An acidic protein surface poses a chemical problem: its carboxylates give up their water reluctantly, while the hydrophobic side chains between them are better off covered. A binder has to accommodate both at close quarters. The target here is an acyl carrier protein from Chitinophaga solisilvae, and the binder is a nanobody. All the complexes are computer models, and every binding outcome is a prediction drawn from them, not a measurement.

Target sequence: MKTTSLLLTLVAAFSLLSPKDAGALGSSQENETGNKAMSFSPGVSLTMRSTIEKRAYRIIHEIAAVDYSEIKPEASFVDDLGMDDLDFIEMIMAVEKEFGLEIPDEDAEKFKTVGDLIKYLKEKVE

Starting nanobody: QVQLQESGGGLVQAGGSLRLSCAASGTTKRLKGIGWYRQAPGKQREWVAGITYDGSTDYADFVKGRFTISRDNAKNTVFLQMNSLKPEDTAVYYCNRQSILGPGPYGPWGKGTQVTVSS

Modelled complex:
Amino acid sequence: MKTTSLLLTLVAAFSLLSPKDAGALGSSQENETGNKAMSFSPGVSLTMRSTIEKRAYRIIHEIAAVDYSEIKPEASFVDDLGMDDLDFIEMIMAVEKEFGLEIPDEDAEKFKTVGDLIKYLKEKVE
Amino acid sequence: QVQLQESGGGLVQAGGSLRLSCAASGTTKRLKGIGWYRQAPGKQREWVAGITYDGSTDYADFVKGRFTISRDNAKNTVFLQMNSLKPEDTAVYYCNRQSILGPGPYGPWGKGTQVTVSS
Repeated sequence: MKTTSLLLTLVAAFSLLSPKDAGALGSSQENETGNKAMSFSPGVSLTMRSTIEKRAYRIIHEIAAVDYSEIKPEASFVDDLGMDDLDFIEMIMAVEKEFGLEIPDEDAEKFKTVGDLIKYLKEKVE
Repeated sequence: QVQLQESGGGLVQAGGSLRLSCAASGTTKRLKGIGWYRQAPGKQREWVAGITYDGSTDYADFVKGRFTISRDNAKNTVFLQMNSLKPEDTAVYYCNRQSILGPGPYGPWGKGTQVTVSS
């Protein structure tokens, strides 16, 4: 059965929307603006924080099938972006994979808006 | 709830090609991840290929190199190009929502589209 293959491919695609199958999931998460080290603290590069937002927005774009212009900190996942329960679970799994996190259900239940998710990621990625 | 409608099936000789389409019926909703499945008489429905919203793809081994899944998000449509068809590909083909949690089913099955490959 190929279910596991598609799951892995979907997560890879989020990390690798520009992928020649370069298998970039195993390669560094370089963007043009920063090193791979995730050394956040207050006053650290705005480029690193912007990268977190861009990575999360790409995931939301894929899962909710919405234009990037609809993805705003105040947007509700359910009411504004039209996500159902499956979409939300997929988003959490993709975020965990993208950022190397484990997000407990009790934390995920609190995410009502895009901004809730972004705030959480900035706090955890330090 | 998104209803999906399959089309493009038909009768073709072995070695031939067909292109299937999967579209939302009625008003609506953006297609998300989509999988193609098939069911031959007397057999279980089996996954064939899948595509994410942004276009990443995967395929069952028995169709690799012969089938290509693609999408046109502006037309809200997913396609399955089937080349080098074999009699063993004869089946009713279905599309359905597909997520990272597995190929489904995550919505109701449509009527499907019949593909018949003669030798």

Residues are numbered sequentially along each chain, with no antibody numbering scheme. At the start, the nanobody's CDR1 meets target Ala65 and Asp87, and CDR2 lies against target His61, Glu62 and the hydrophobic N-terminal stretch. CDR3 reaches that stretch too, along with the target region from Asp84 to Met93. Each mutant is compared with its parent, the best design so far. All swaps are in the nanobody.

Changing Tyr53 to Phe in CDR2 and Leu101 to Phe in CDR3 is predicted to be beneficial. Without its hydroxyl, residue 53 still rests against target His61, Glu62 and Ala65 and keeps its backbone hydrogen bond to Glu62. Phe101 retains leucine's contacts with target Glu90 and Met93 and adds Leu7 and Ala94, plausibly because a broad ring covers more nonpolar surface. Nanobody Arg30 also trades a hydrogen bond to the target's Ala65 backbone for a salt bridge with Asp67. Both swaps enter the parent.

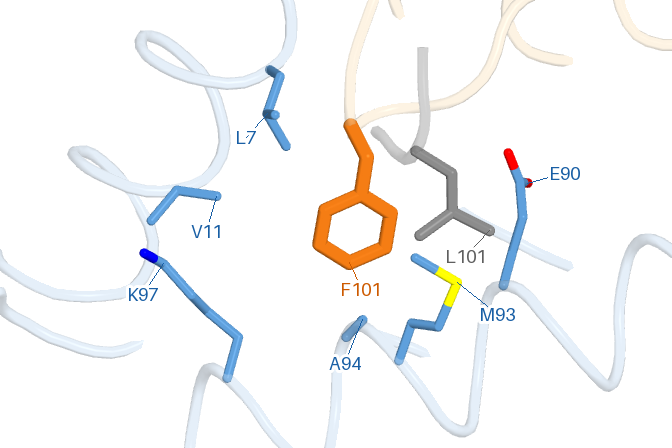
Leu101 to Phe near target Leu7, Glu90, Met93 and Ala94, with the old side chain gray, the new one orange and target residues blue. These views use one predicted model apiece and draw its polar contacts as dashes; the text counts only contacts that most of the models share.

Phe53 to Ile, with Gly102 to Pro in CDR3, is disfavored by the calculation. Ile53 keeps the ring's partners, and Pro102 finds target Leu17. However, the nanobody moves, its Lys32 no longer lies against target Asp87, and its Asp54 loses a backbone hydrogen bond to target Glu62. Proline may constrain the loop awkwardly, though either swap could be responsible.

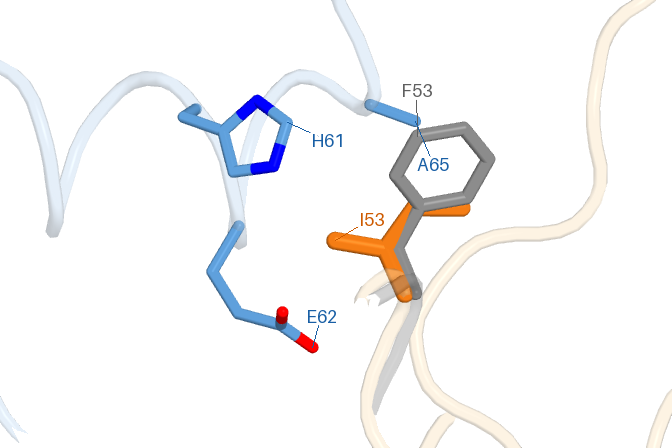
Phe53 to Ile beside target His61, Glu62 and Ala65.

The mutant with Arg97 to Ser and Pro103 to Thr, both in CDR3, is predicted to be strongly deleterious. Arg97 forms salt bridges with target Asp84 and Asp87 and leans on Leu86. Serine, short and uncharged, holds none of these, and the nanobody docks differently. Position 103 has no lasting contact before or after, so the missing arginine is the likelier cause.

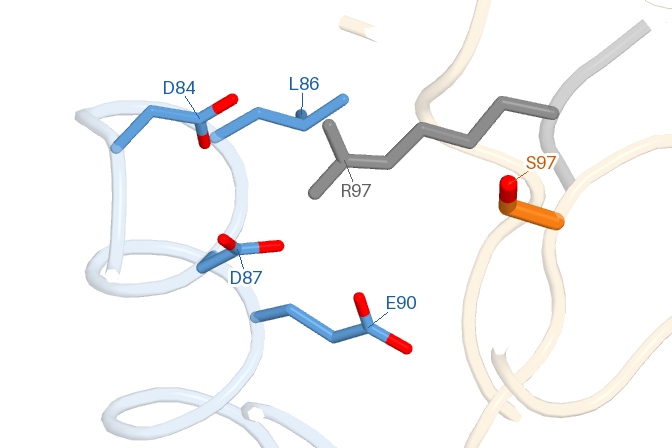
Arg97 to Ser with target Asp84, Leu86, Asp87 and Glu90.

The calculation strongly disfavors Arg30 to Phe in CDR1 together with Ile51 to Met in CDR2. Arg30 touches target Ala65 and pairs with Asp67, a charge that phenylalanine cannot complement. Ile51 has no steady partner on the target. The mutant cannot be placed reliably, so its new contacts are unknown.

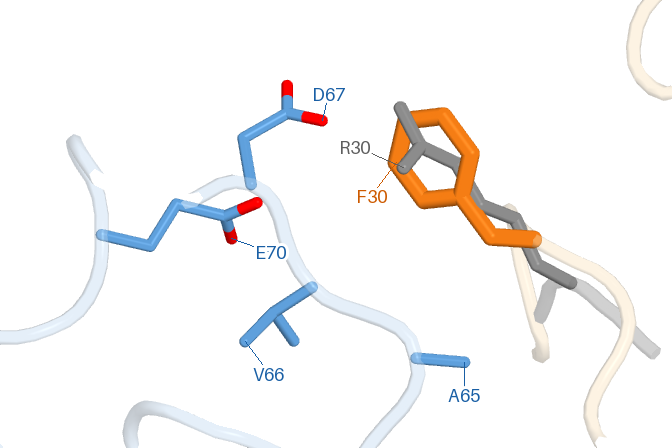
Arg30 to Phe, overlaid on the parent's pose, near target Ala65 and Asp67.

Pairing Arg97 to Leu with Ser99 to Arg in CDR3 is predicted to be highly deleterious. Leu97 makes no lasting contact, while Arg99 replaces serine's hydrogen bond to target Glu90 with a salt bridge. The nanobody moves, and its Ile100 leaves target Ile63. Net charge is unchanged, which suggests that the placement of the charge matters.

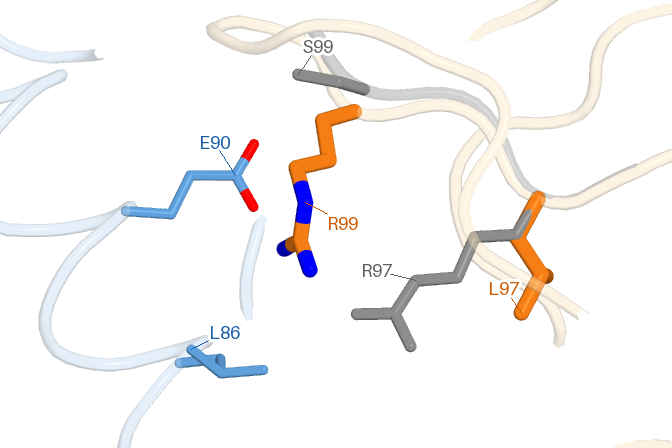
Arg97 to Leu and Ser99 to Arg near target Leu86 and Glu90.

Gly50 to Asp in CDR2 plus Ile100 to Leu in CDR3 is disfavored. Gly50 only grazes target Leu6, and aspartate brings a negative charge toward an acidic protein without finding a partner. Leu100 keeps target Glu62 and Ile63 but loses Leu10, which nanobody Phe101 picks up as the complex rearranges. Nanobody Lys32 also lifts off target Asp87.

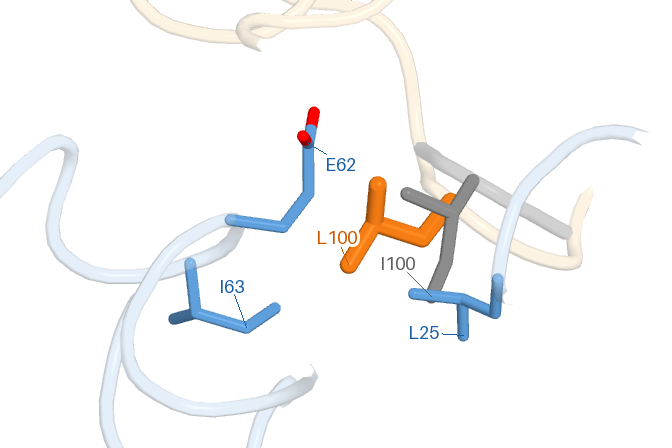
Ile100 to Leu beside target Glu62 and Ile63.

A mutant carrying Asp58 to His in CDR2 and Phe101 to Ala is predicted to be deleterious. In an altered pose, His58 meets target Ala13 in place of Ser5 and Leu6, giving up a hydrogen bond to the Leu6 backbone. Ala101 merely brushes target Glu90 and Met93, so a methyl group seems too small for the patch the ring covered.

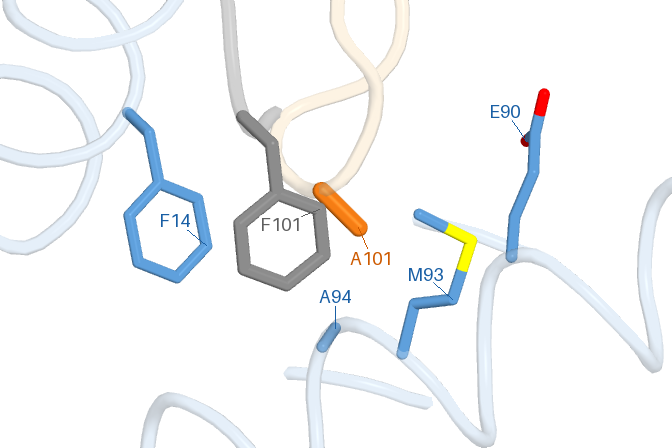
Phe101 to Ala with target Glu90, Met93 and Ala94.

The calculation favors Asp54 to Ser in CDR2 combined with Tyr106 to Phe in CDR3. Asp54 holds a negative charge close to target Glu62. Serine removes that repulsion, keeps the backbone hydrogen bond and adds another hydrogen bond to the same glutamate. Phe106 sits against target Leu86 just as tyrosine did. The contacts point to position 54, although neither swap is tested alone, and both are carried forward.

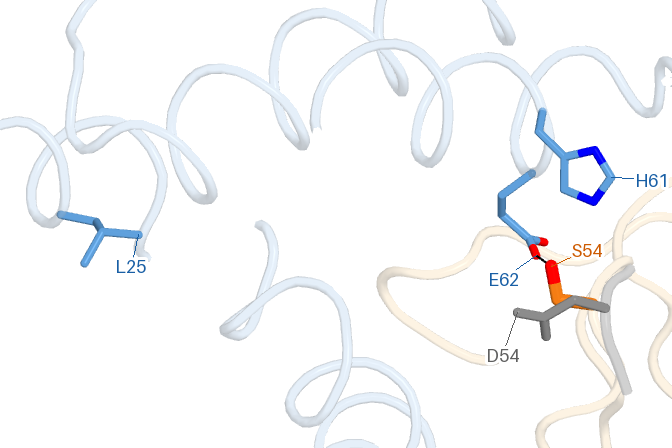
Asp54 to Ser beside target His61 and Glu62.

Lys32 to Thr in CDR1, alongside Phe101 to Tyr, is predicted to be deleterious. Threonine cannot reproduce lysine's salt bridge to target Asp87, although nanobody Lys29 takes up that partner as the binder resettles. Tyr101 leaves target Leu7, Glu90 and Met93 and rests on Ala94 and Lys97, perhaps because its hydroxyl is harder to bury.

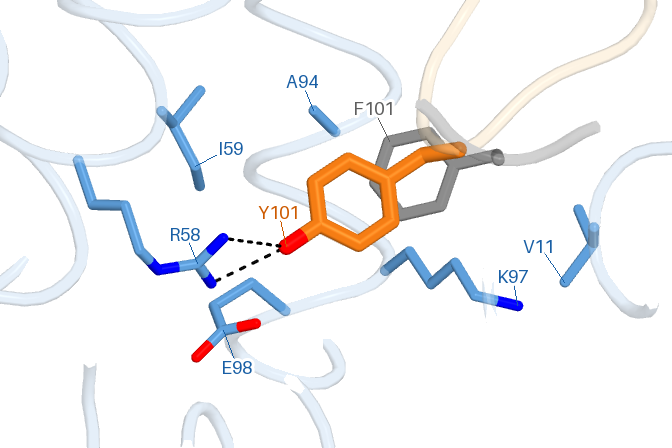
Phe101 to Tyr near target Ala94 and Lys97.

Swapping Thr52 to Leu in CDR2 and Gly102 to Asp is disfavored by the calculation. Leu52 keeps target Leu10 and adds Glu62, while Asp102 loses glycine's faint touch on target Thr3. Other nanobody residues gain contacts with the target's N-terminus, so the contacts do not explain the decline. The added negative charge or reduced loop flexibility might.

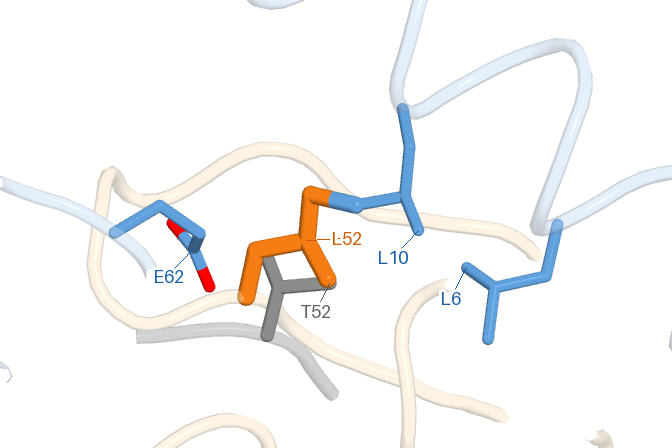
Thr52 to Leu among target Leu6, Leu10 and Glu62.

Arg97 to Ser with Ser99 to Arg is predicted to be severely deleterious. Arg99 forms salt bridges with target Asp87 and Glu90, but Ser97 holds nothing, and the displaced nanobody loses the contact between its Phe106 and target Leu86. Even when it reaches Asp87, an arginine at 99 apparently cannot stand in for one at 97.

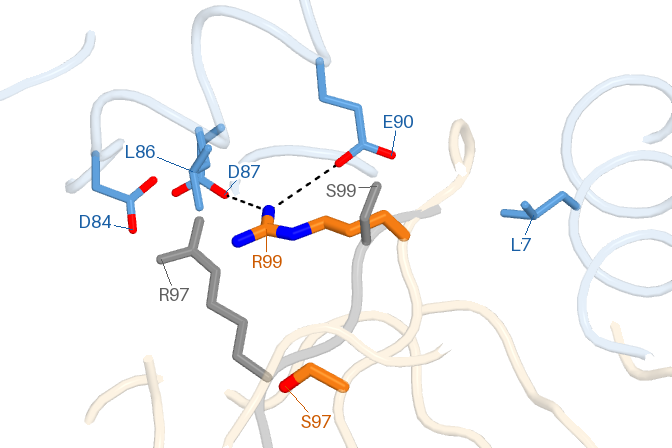
Arg97 to Ser and Ser99 to Arg with target Asp84, Leu86, Asp87 and Glu90.

The calculation disfavors Lys32 to Tyr together with Phe101 to Tyr. Tyr32 skims target Ile63 and Ala65 without pairing with Asp87, and Tyr101 again settles on target Ala94 and Lys97. As the binder moves, its Arg97 exchanges target Asp84 for Glu90. New salt bridges from nanobody Lys29 and Arg30 do not appear to cover the losses.

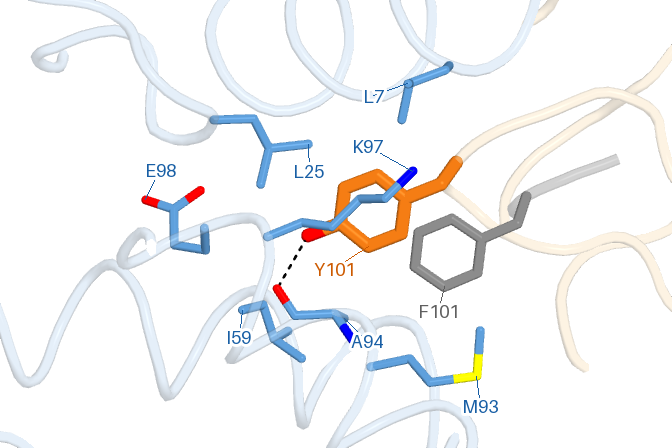
Phe101 to Tyr near target Met93, Ala94 and Lys97.

Lys29 to Gly and Lys32 to Ile, both in CDR1, are together predicted to be strongly deleterious. They remove Lys29's hydrogen bond to the backbone of target Gly82 and Lys32's salt bridge to target Asp87. No dependable model of the complex emerges, but stripping positive charge from a loop facing acidic residues is a plausible cause.

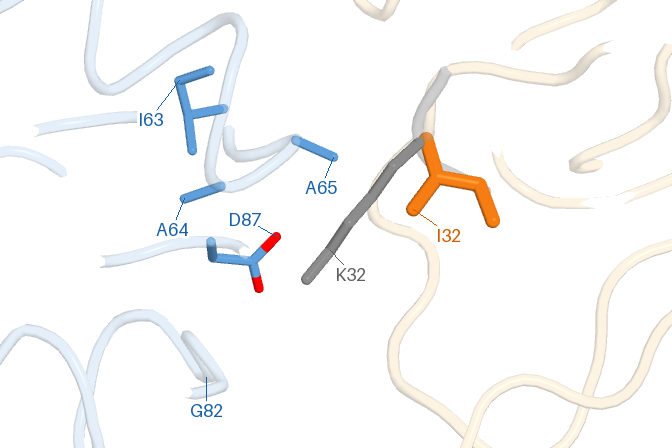
Lys32 to Ile, overlaid on the parent's pose, near target Ile63, Ala65 and Asp87.

Asp58 to Gly with Phe101 to Ala is heavily disfavored. Residue 58 loses target Leu6 and only grazes Leu16. Ala101 still touches target Glu90 and Met93 but cannot span to Leu7 or Ala94. The nanobody slides and its Arg97 again trades target Asp84 for Glu90, hinting that these side chains help position the salt bridges.

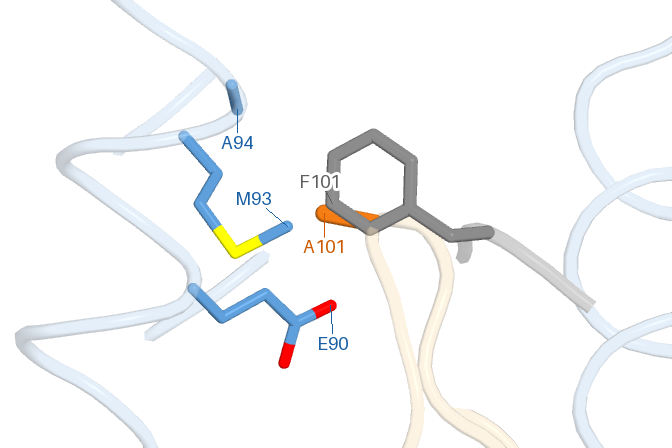
Phe101 to Ala beside target Glu90, Met93 and Ala94.

Gly33 to Ala in CDR1 with Thr52 to Leu is predicted to be beneficial. In an adjusted pose, Leu52 lies against target Ala12, Leu16 and Glu62, a partly hydrophobic setting, where threonine touched Leu10. Nanobody Ile100 gains a backbone hydrogen bond to target Glu90, which nanobody Phe106 now touches too. Ala33 has no steady target contact but may stiffen its loop. Since Leu52 lost ground when paired with Asp102, the credit belongs to this combination, which becomes the parent.

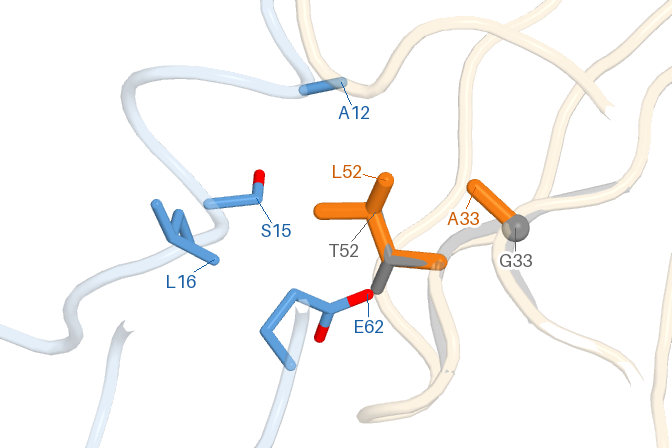
Thr52 to Leu and Gly33 to Ala with target Ala12, Leu16 and Glu62.

Asp58 to Ile plus Phe101 to His is predicted to be neutral. With some repositioning, Ile58 meets target Leu16 and Leu17, whereas aspartate just brushed Thr9. His101 preserves the ring's contacts with target Glu90, Met93 and Ala94 and adds a hydrogen bond to the Glu90 backbone. Both swaps may be tolerated, or one may offset the other. The parent stays.

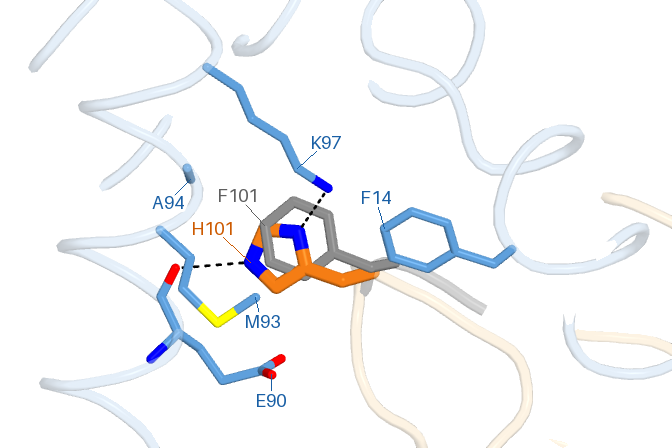
Phe101 to His near target Glu90, Met93 and Ala94.

The calculation disfavors Lys32 to His combined with Asp58 to Trp. His32 hydrogen-bonds to target Asp87, but this mostly uncharged side chain is probably a poor substitute for lysine's salt bridge. The nanobody moves, and the bulky Trp58 makes only glancing contact with target Ala13 and Ser15.

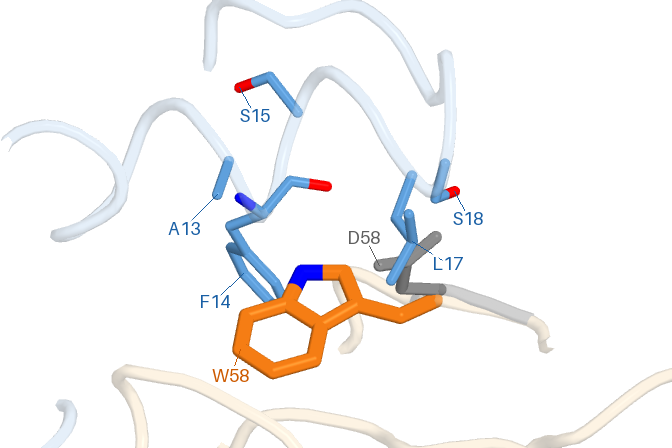
Asp58 to Trp near target Ala13 and Ser15.

Ser99 to Arg with Phe101 to Tyr is predicted to be deleterious. Arg99 abandons serine's hydrogen bond to target Glu90 and rests against Leu86, with no salt bridge. Tyr101 keeps target Met93 and Ala94 and bonds to Glu90 through a backbone atom. As the complex rearranges, nanobody Ile100 loses target Ile63 and nanobody Phe106 loses Glu90, suggesting that the larger side chains disturb the fit of CDR3.

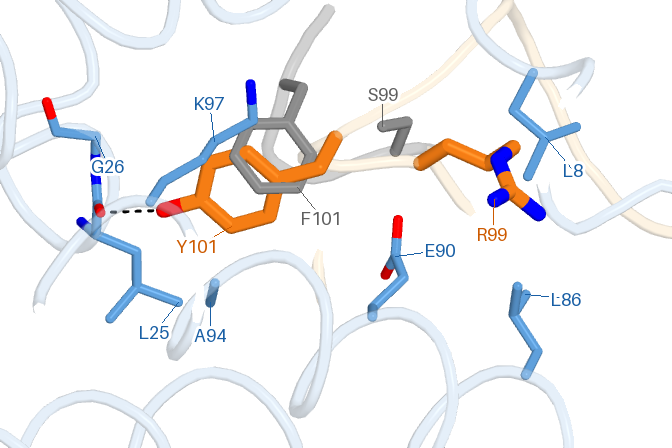
Ser99 to Arg and Phe101 to Tyr with target Leu86, Glu90 and Ala94.

The best design overall carries Gly33 to Ala, Thr52 to Leu, Tyr53 to Phe, Asp54 to Ser, Leu101 to Phe and Tyr106 to Phe. The calculation favors it over the starting nanobody by a wide margin, and its interface is modeled with confidence.

Final nanobody: QVQLQESGGGLVQAGGSLRLSCAASGTTKRLKAIGWYRQAPGKQREWVAGILFSGSTDYADFVKGRFTISRDNAKNTVFLQMNSLKPEDTAVYYCNRQSIFGPGPFGPWGKGTQVTVSS

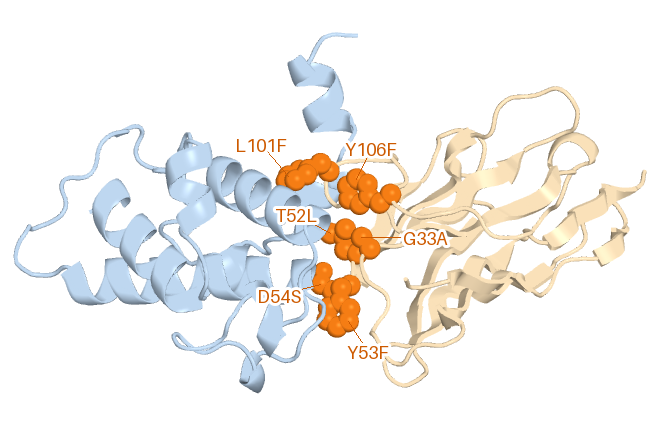
The whole final complex, with the target pale blue, the nanobody pale orange and the side chains that differ from the start as orange spheres.

Against this target, the predictions favor precisely placed positive charge: nanobody Arg97 at target Asp84 and Asp87, Lys32 at Asp87, and Arg30 at Asp67, with Lys29 bonding to the Gly82 backbone. Facing target Glu62 and Glu90, they favor small, neutral hydrogen bonders, the nanobody's Ser54 and Ser99. Around these, they favor nonpolar cover from nanobody Leu52 at target Ala12 and Leu16, Phe53 at His61 and Ala65, Ile100 at Ile63, Phe101 at Met93 and Ala94, and Phe106 at Leu86. Histidine may also serve at 101.

The calculation disfavors mutants that remove the nanobody's Arg97, Lys32 or Arg30, put arginine at 99, place alanine or tyrosine at 101, or add aspartate at 50 or 102. Because the swaps come in pairs, each preference is an inference, best supported at nanobody positions 97, 32 and 101, where different substitutions point the same way.